Scientist: The target is the TniQ protein from Pseudomonadota.

Its sequence is: MSDHWIQFVPADPNAQPTKDAAERAVQLLSSCAPRADKVSFELKENTEFFSGLGNLSDIQCPACGVDVEHWWRGAIDRAWQTLFRDLAVTTPCCGSQTSLNDLRYIWPAAFGRFVLEAMNPDIGNTTAEQDDQLAKCLGLPLRKVLAHL

The starting minibinder is: QFSAAFLKRVEKAYEEFVEKVEKVREKFEGKDDEKEERIEIKKAKLKFLNQALLPNMSEDEKVFVYKLIQ

Co-folded model of the target and the binder:
């Protein structure tokens, strides 16, 4: 059995909207996906990784473009030891100073401590206009993660 | 063999998953809300897999991770 999510995570991994803004955004996303199994939000104490699950693909260094395969897992494991509070990385491939959240995820992924999501939304995807409306409602720039299980 | 870092991360994620599932099942015990309970269990699985399932994992690592939540 296959499940899908459309997830919205603030572009800044530490950012959270107010609870009132999140509640309004749930209503707005529900209108975008009226046949979703569930539309909800979660305010989280610790940062989590939203990987896209089965959709997650190649990840590239934002500075030099090489695939980060040989060093990314170690960096993720080290960051997890800080509960993802420290996402900073100096890339072994070219020495660039960046964040794990700013790597070039070919299939979008995100670190964050807030998520707004529609489970089994029955619409495939939201439009760019709908995404902009959700970002304005939450008062934060967002990254959209499409997850497939 | 699985690295110590991998095992620590997956074990921590699994402990949190088990606790969440127990709370969900207690919340819905004796209630006629089976659909809502299944939704909450799926959300718990998503969170676990986000922490445990990474690209470039070996087939043995993937099997290990998926078996924990079957």
């Amino acid at each position: 059995m296959s499940d899908h999510w459309i997830q919205f995570v603030p572009a800044d991994p530490n950012a959270q909207p107010t609870k009132d803004a999140a509640e309004r955004a749930v209503q707005l996303l529900s209108s975008c996906a009226p046949r979703a199994d569930k539309v909800s939000f979660e305010l989280k104490e610790n940062t989590e990784f939203f990987s896209g699950l089965g959709n997650l693909s190649d990840i590239q260094c934002p500075a030099c473009g090489v695939d980060v395969e040989h060093w990314w897992r170690g960096a993720i494991d080290r960051a997890w030891q800080t509960l993802f509070r420290d996402l900073a990385v100096t890339t072994p491939c070219c020495g660039s100073q960046t964040s794990l959240n700013d790597l070039r995820y070919i299939w979008p992924a995100a670190f964050g401590r807030f998520v707004l999501e529609a489970m089994n939304p029955d619409i495939g995807n939201t439009t760019a206009e709908q995404d902009d409306q959700l970002a304005k409602c939450l008062g934060l720039p967002l990254r959209k993660v499409l997850a497939h299980l | 063999q699985f690295s110590a870092a991998f095992l620590k991360r997956v074990e921590k994620a699994y402990e949190e998953f088990v606790e969440k599932v127990e709370k969900v099942r207690e919340k819905f015990e004796g209630k006629d809300d089976e659909k809502e309970e299944r939704i909450e269990i799926k959300k718990a699985k998503l969170k676990f897999l986000n922490q445990a399932l990474l690209p470039n994992m070996s087939e043995d690592e993937k099997v290990f991770v998926y078996k924990l939540i079957q």

Colleague: Every structure and outcome here comes from prediction, not from measurement.

Scientist: What happens when the binder takes the swap K42R, in helix 2?

Colleague: It ranks lower than the starting design, so lysine stays. Arginine keeps the salt bridge to target D3 and the contact with target M119, and adds a bridge to target D37. Meanwhile, binder I39 loses its contact with that same D37, so the new charge pair may come at the expense of packing.

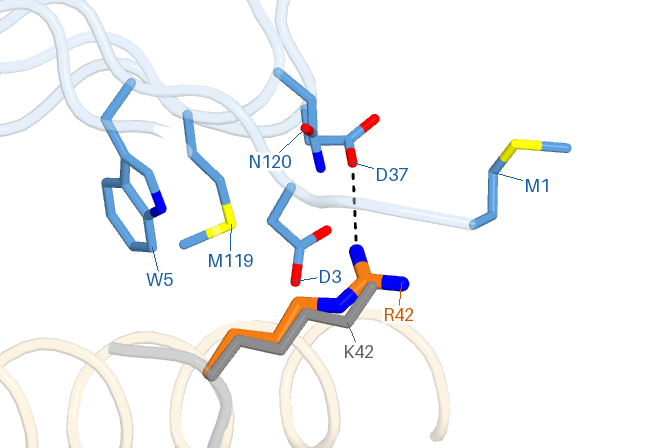
K42R near target M1, D3, W5, D37 and M119, with the old side chain gray, the new one orange and target residues blue. Only one of the repeated predictions is pictured each time, with dashes for its possible hydrogen bonds; the description keeps to bonds found in a majority of the models.

Scientist: What about K12T in helix 1, L46M and N50I in helix 2, and E61D in helix 3, all together?

Colleague: Predicted binding is greatly reduced, and the binder cannot be placed reliably. The original residues meet the target at W80 (from K12), W5 and L53 (from L46), F49 and S51 (from N50), and R73 (from E61). Isoleucine cannot reproduce asparagine's side-chain hydrogen bonding to target S51, but no single swap can be blamed.

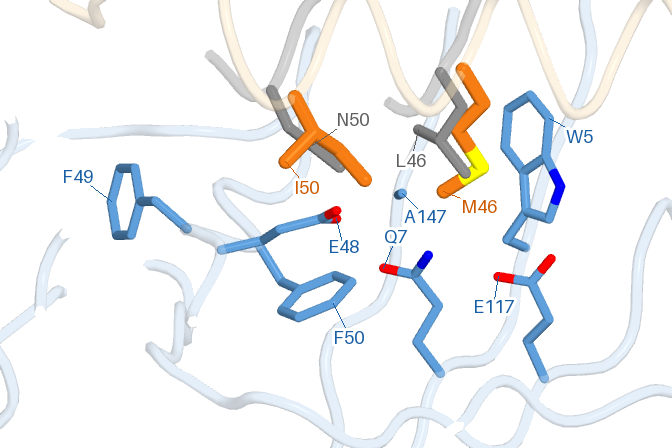
N50I and L46M, with target W5, Q7, E48, F49 and F50.

Scientist: And P55A, in the loop after helix 2?

Colleague: That is computed to be favorable and becomes the best design so far. Alanine keeps proline's contact with target L56 but leaves target W72. The binder settles differently: its L53 now meets target F49 and I76, and its L54 meets the target's own L53, while links to target E69 and R73 are lost from binder N56 and E61. Removing the rigid ring may let the loop seat its leucines better.

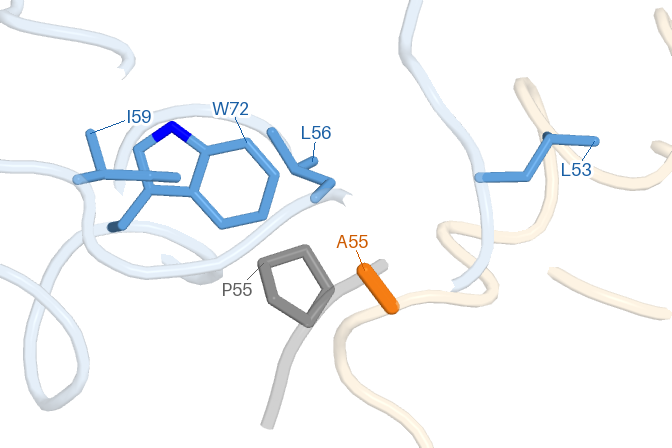
P55A, with target L53, L56, I59 and W72.

Scientist: With P55A carried forward, what does A5M in helix 1 do?

Colleague: Predicted binding is essentially unchanged, so the swap is not kept. Alanine has no consistent partner, whereas the longer methionine reaches D77, W80 and Q81 on a target helix. Extra contact alone does not guarantee a gain.

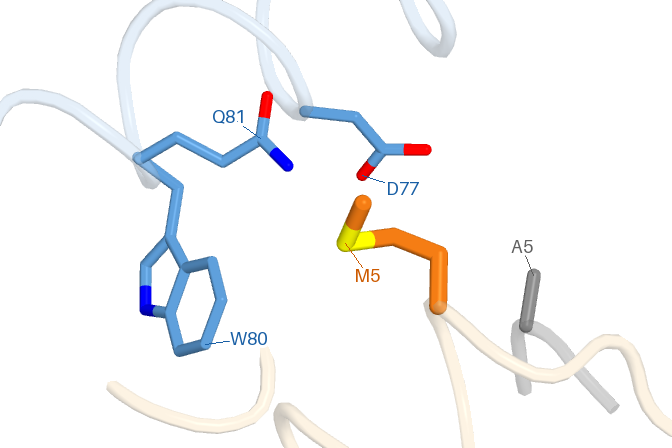
A5M, with target D77, W80 and Q81.

Scientist: How does a design fare with K12T and L46R in the helices, plus L53V and N56D in the loop?

Colleague: It ranks lower than the best design so far. R46 gains a salt bridge to target E117 but gives up target L53, and V53 trades target F49 and R73 for W72. D56 pairs with target R73 yet sits near the like charge of target E69, while T12 rests against target W80. Lost hydrophobic contact may outweigh the new bridges, though the effects cannot be separated.

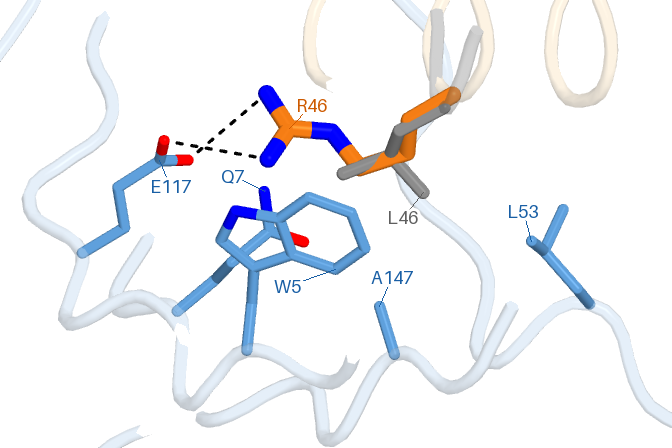
L46R, with target W5, Q7, L53, E117 and A147.

Scientist: What comes of N50W alone, in helix 2?

Colleague: It is computed to be strongly unfavorable. Asparagine hydrogen bonds to both the backbone and side chain of target S51. Tryptophan keeps only the backbone bond and exchanges target F49 for Q7, and binder L53 comes off target I76. This spot seems to suit a compact polar group.

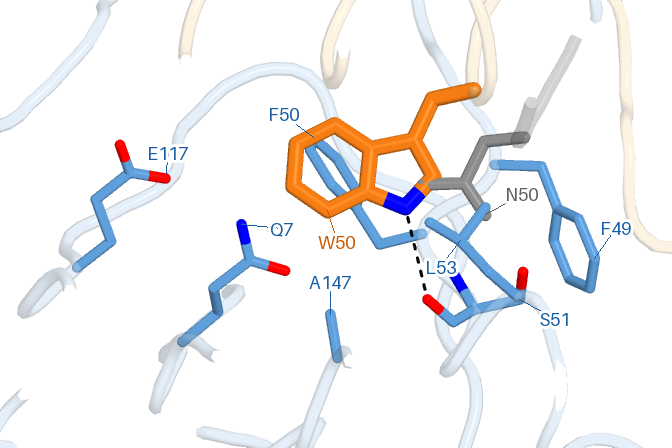
N50W, with target Q7, F49, F50, S51 and L53.

Scientist: And K35R, earlier in that helix?

Colleague: It ranks about level, so K35 stays. Lysine only grazes target D37, while arginine forms a salt bridge with it and a hydrogen bond to its backbone. Such polar bonds compete with water, which may explain why they add so little.

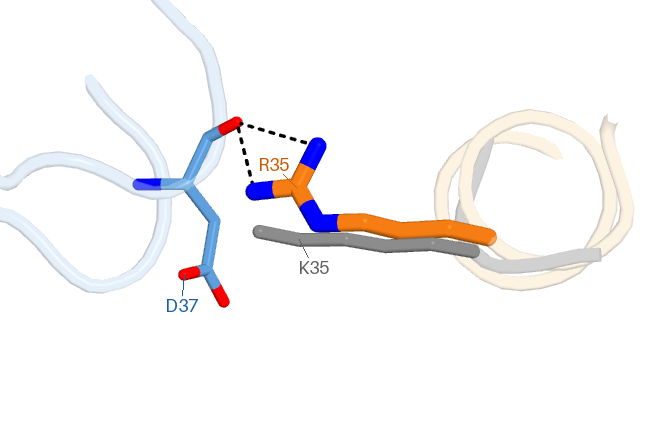
K35R beside target D37.

Scientist: What does the loop swap L53D do?

Colleague: Predicted binding is sharply reduced, with no dependable arrangement of the complex. The binder's leucine lies against target F49, R73 and I76. Aspartate is shorter and charged, and probably suits this largely hydrophobic patch poorly despite the nearby arginine.

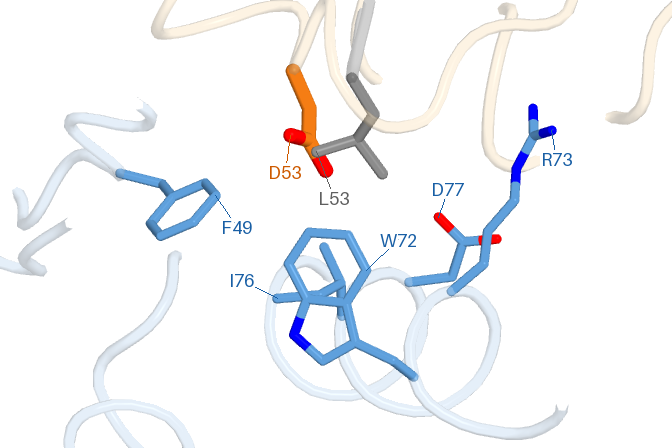
Binder L53D, with target F49, W72, R73, I76 and D77.

Scientist: How about M57Q, in the same loop?

Colleague: It is computed to be roughly neutral and is left out. Either side chain just brushes target R73. Neighboring contacts rearrange, with binder L54 taking over target F49 from binder L53, but position 57 itself appears to contribute little.

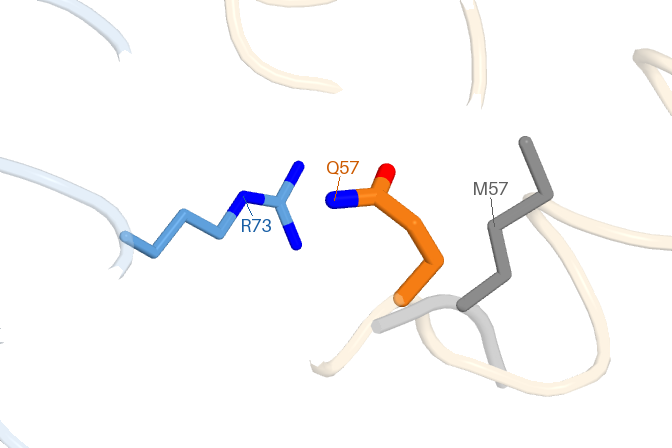
M57Q beside target R73.

Scientist: And if the binder carries L53Q?

Colleague: That design ranks lower. Glutamine leaves target F49, R73 and I76 for W80 and F84, and binder A55 loses target L56. Together with the aspartate result, this suggests that a hydrophobic side chain here helps hold the loop in place.

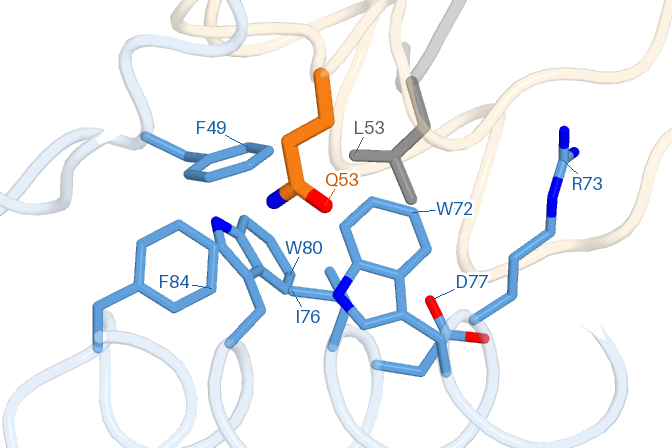
Binder L53Q, with target F49, R73, I76, W80 and F84.

Scientist: What does K42R do now that P55A is present?

Colleague: Predicted binding is improved, making this the best design so far. Arginine retains lysine's contacts with target D3, W5 and M119, including the salt bridge, and also reaches target L149 and hydrogen bonds to its backbone. Binder K35 and R38 gain bridges to target D37 and D3, respectively. The same swap ranks lower with P55, so the altered docking probably lets arginine find better partners.

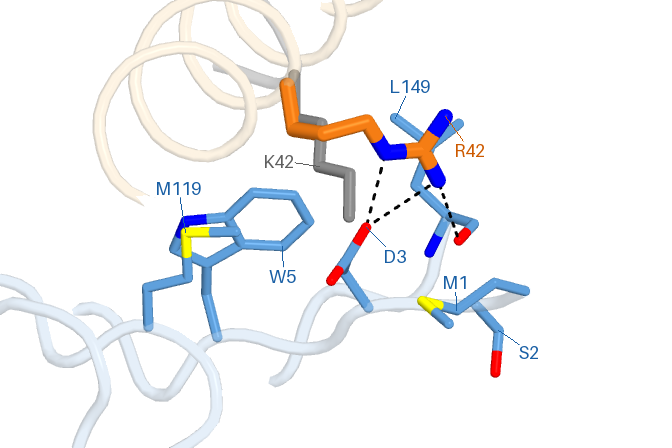
K42R, with target D3, W5, M119 and L149.

Scientist: Keeping both swaps, what about L49F in helix 2?

Colleague: It ranks far lower. Phenylalanine touches target L53 and L149 just as leucine does, but the bridges from binder K35 and R38 disappear, and binder I39 loses target M119. The bulkier ring may nudge the helix out of position.

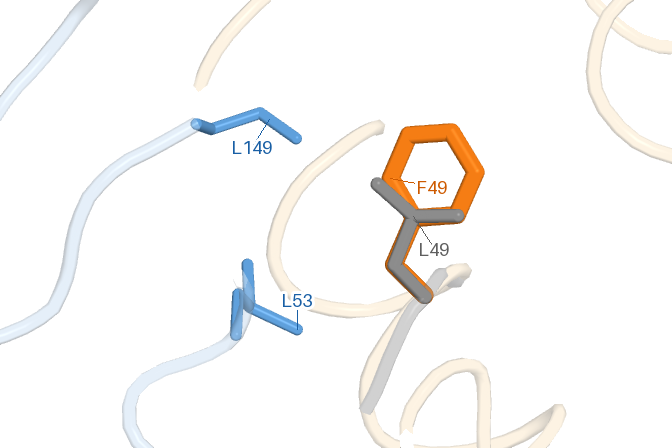
L49F, with target L53 and L149.

Scientist: How does K47R, also in helix 2, compare?

Colleague: Predicted binding is about the same, and the swap is not adopted. Lysine pairs with target E42 but lies near the positive target K44. Arginine avoids that neighbor and bridges to target E42 and E117. The contacts look better, so they don't explain the flat result.

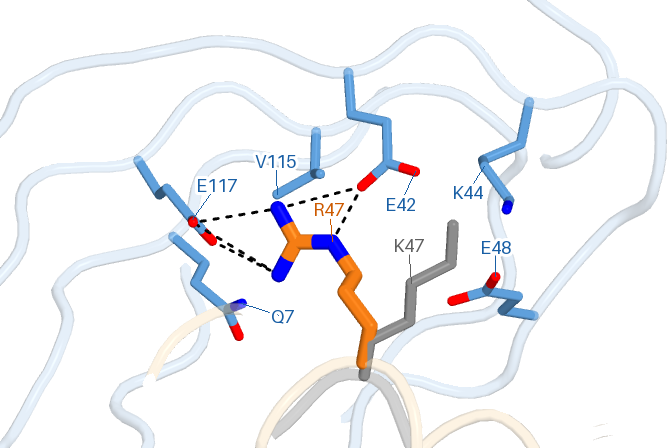
K47R, with target E42, K44, E48 and E117.

Scientist: Suppose R9V in helix 1, K43R and L46Y in helix 2, and M57T in the loop come together?

Colleague: The combination is computed to be unfavorable. V9 loses the salt bridge to target D77 and the contact with target W80. R43 touches target M119 in place of polar bonds to target S40 and E117. Y46 adds a hydrogen bond to target Q7, and T57 stays peripheral. The binder also moves, losing the bridges from its K35 and R38. The lost charge pairs may matter, but no swap is isolated.

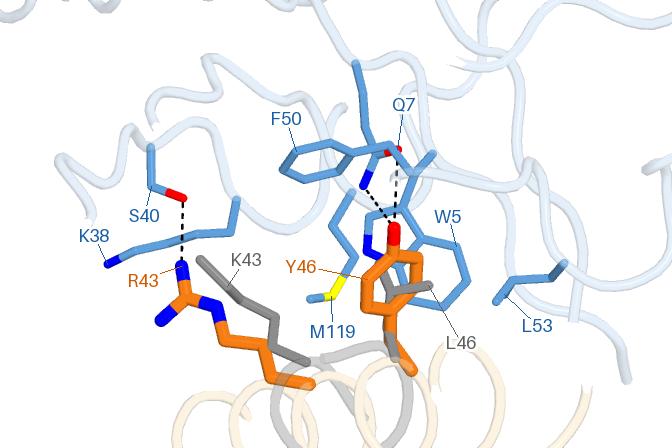
L46Y and K43R, with target W5, Q7, S40, L53 and M119.

Scientist: What about A5M and A13N in helix 1, K47R in helix 2, and N56G in the loop?

Colleague: That design ranks higher and becomes the best design so far. M5 lies against target D77, W80 and Q81, N13 skims target W80, and R47 bridges to target E48 instead of E42. G56 sheds most of asparagine's contacts but keeps a backbone hydrogen bond to target R73, and binder Q51 gains one to the backbone of target F49. A5M and K47R are each neutral alone, so glycine's flexibility or the combination may be responsible, but the credit cannot be assigned.

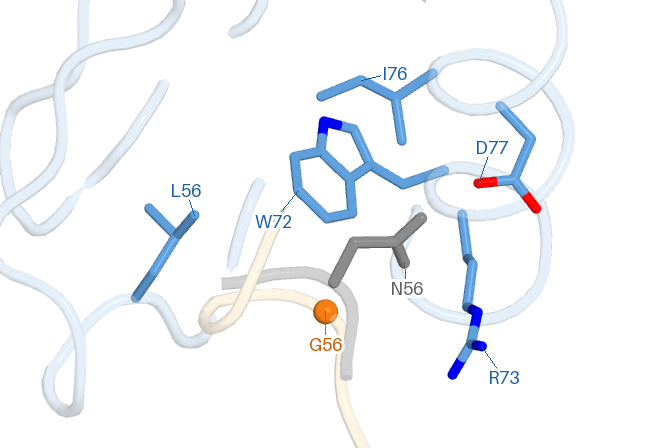
N56G, with target L56, W72, R73, I76 and D77.

Scientist: With those four carried forward, what does R25K in helix 1 do?

Colleague: Predicted binding is effectively unchanged, and R25 stays. Neither residue engages the target consistently, and the positive charge is preserved.

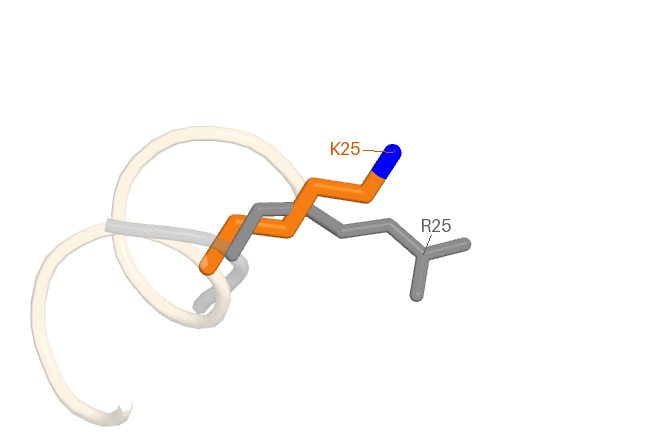
R25K, with no target residue near enough to be drawn.

Scientist: And A55L, in the loop?

Colleague: Predicted binding is reduced. Leucine loses alanine's contact with target L56, though its backbone bonds to target R73. Binder L53 also leaves target F49, and binder M5 leaves target W80 and Q81. Since alanine outranks both proline and leucine, a small residue without a ring seems to fit best.

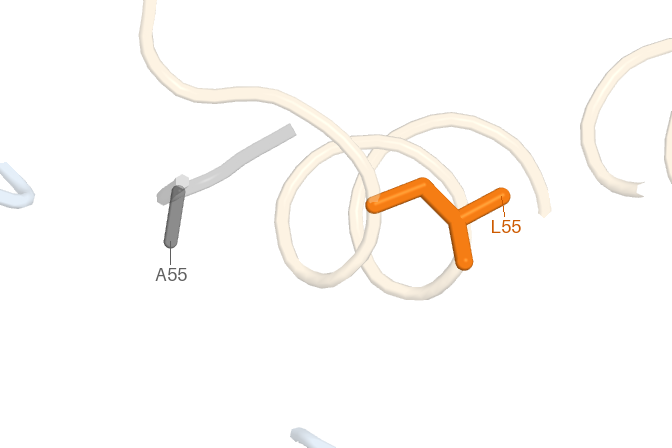
A55L, with the old binder laid onto the new pose and no target residue near enough to be drawn.

Scientist: How does R9H in helix 1 fare?

Colleague: It ranks about the same and is not kept. Histidine stays against target W80, losing both the salt bridge to target D77 and the closeness to the positive target R73. The lost attraction and the relieved repulsion may cancel.

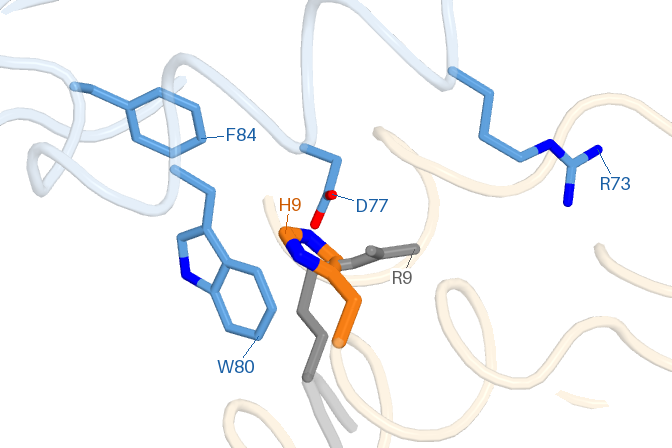
R9H, with target R73, D77, W80 and F84.

Scientist: What about L46I, in helix 2?

Colleague: It is computed to be highly unfavorable. Isoleucine still meets target W5 and L53 but misses A147. Along the helix, binder R42 loses target W5, R38 its bridge to target D3, and K35 its packing against target D37. The two side chains are equal in size, so branching nearer the backbone probably spoils a close fit.

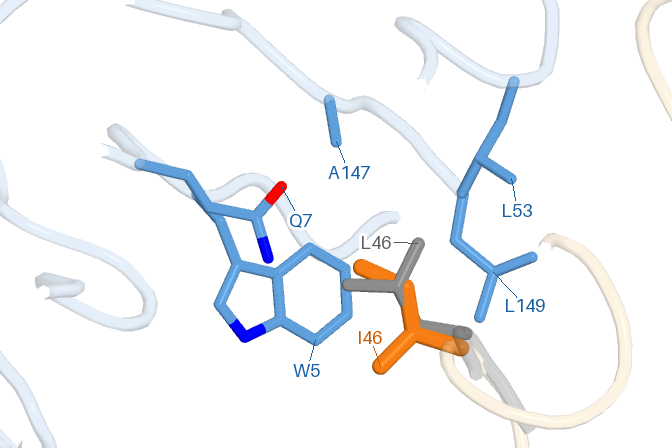
L46I, with target W5, Q7, L53, A147 and L149.

Scientist: Which design is best overall?

Colleague: The one carrying A5M, A13N, K42R, K47R, P55A and N56G. It ranks far higher than the start, and its interface is predicted with confidence.

Its sequence is: QFSAMFLKRVEKNYEEFVEKVEKVREKFEGKDDEKEERIEIRKAKLRFLNQALLAGMSEDEKVFVYKLIQ

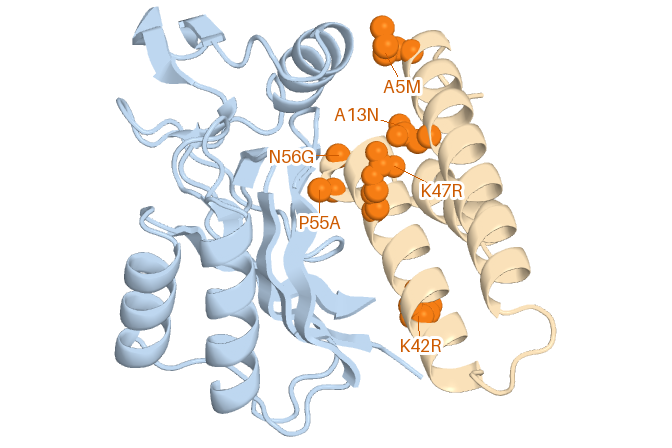
The whole final complex, with the target pale blue, the binder pale orange and side chains that differ from the start as orange spheres.

Scientist: So what does this target want from a binder?

Colleague: The predictions favor a closely fitted helix 2, with leucines at 46 and 49 against the target surface formed by W5, L53, A147 and L149, and asparagine at 50 bonding to target S51. In the loop, they favor leucine at 53 against target F49 and I76, and alanine at 55 against target L56. With that alanine present, arginine at 42 is preferred, reaching target D3 and L149. Charged residues around this core pair with the target's acidic groups, though binder positions 9, 35 and 47 tolerate some change, and extra salt bridges alone bring no reliable gain.

The predictions argue against isoleucine at binder position 46, large rings at 49 or 50, polar or charged side chains at 53, and proline or leucine at 55. They favor preserving the shape of that core over simply adding contacts.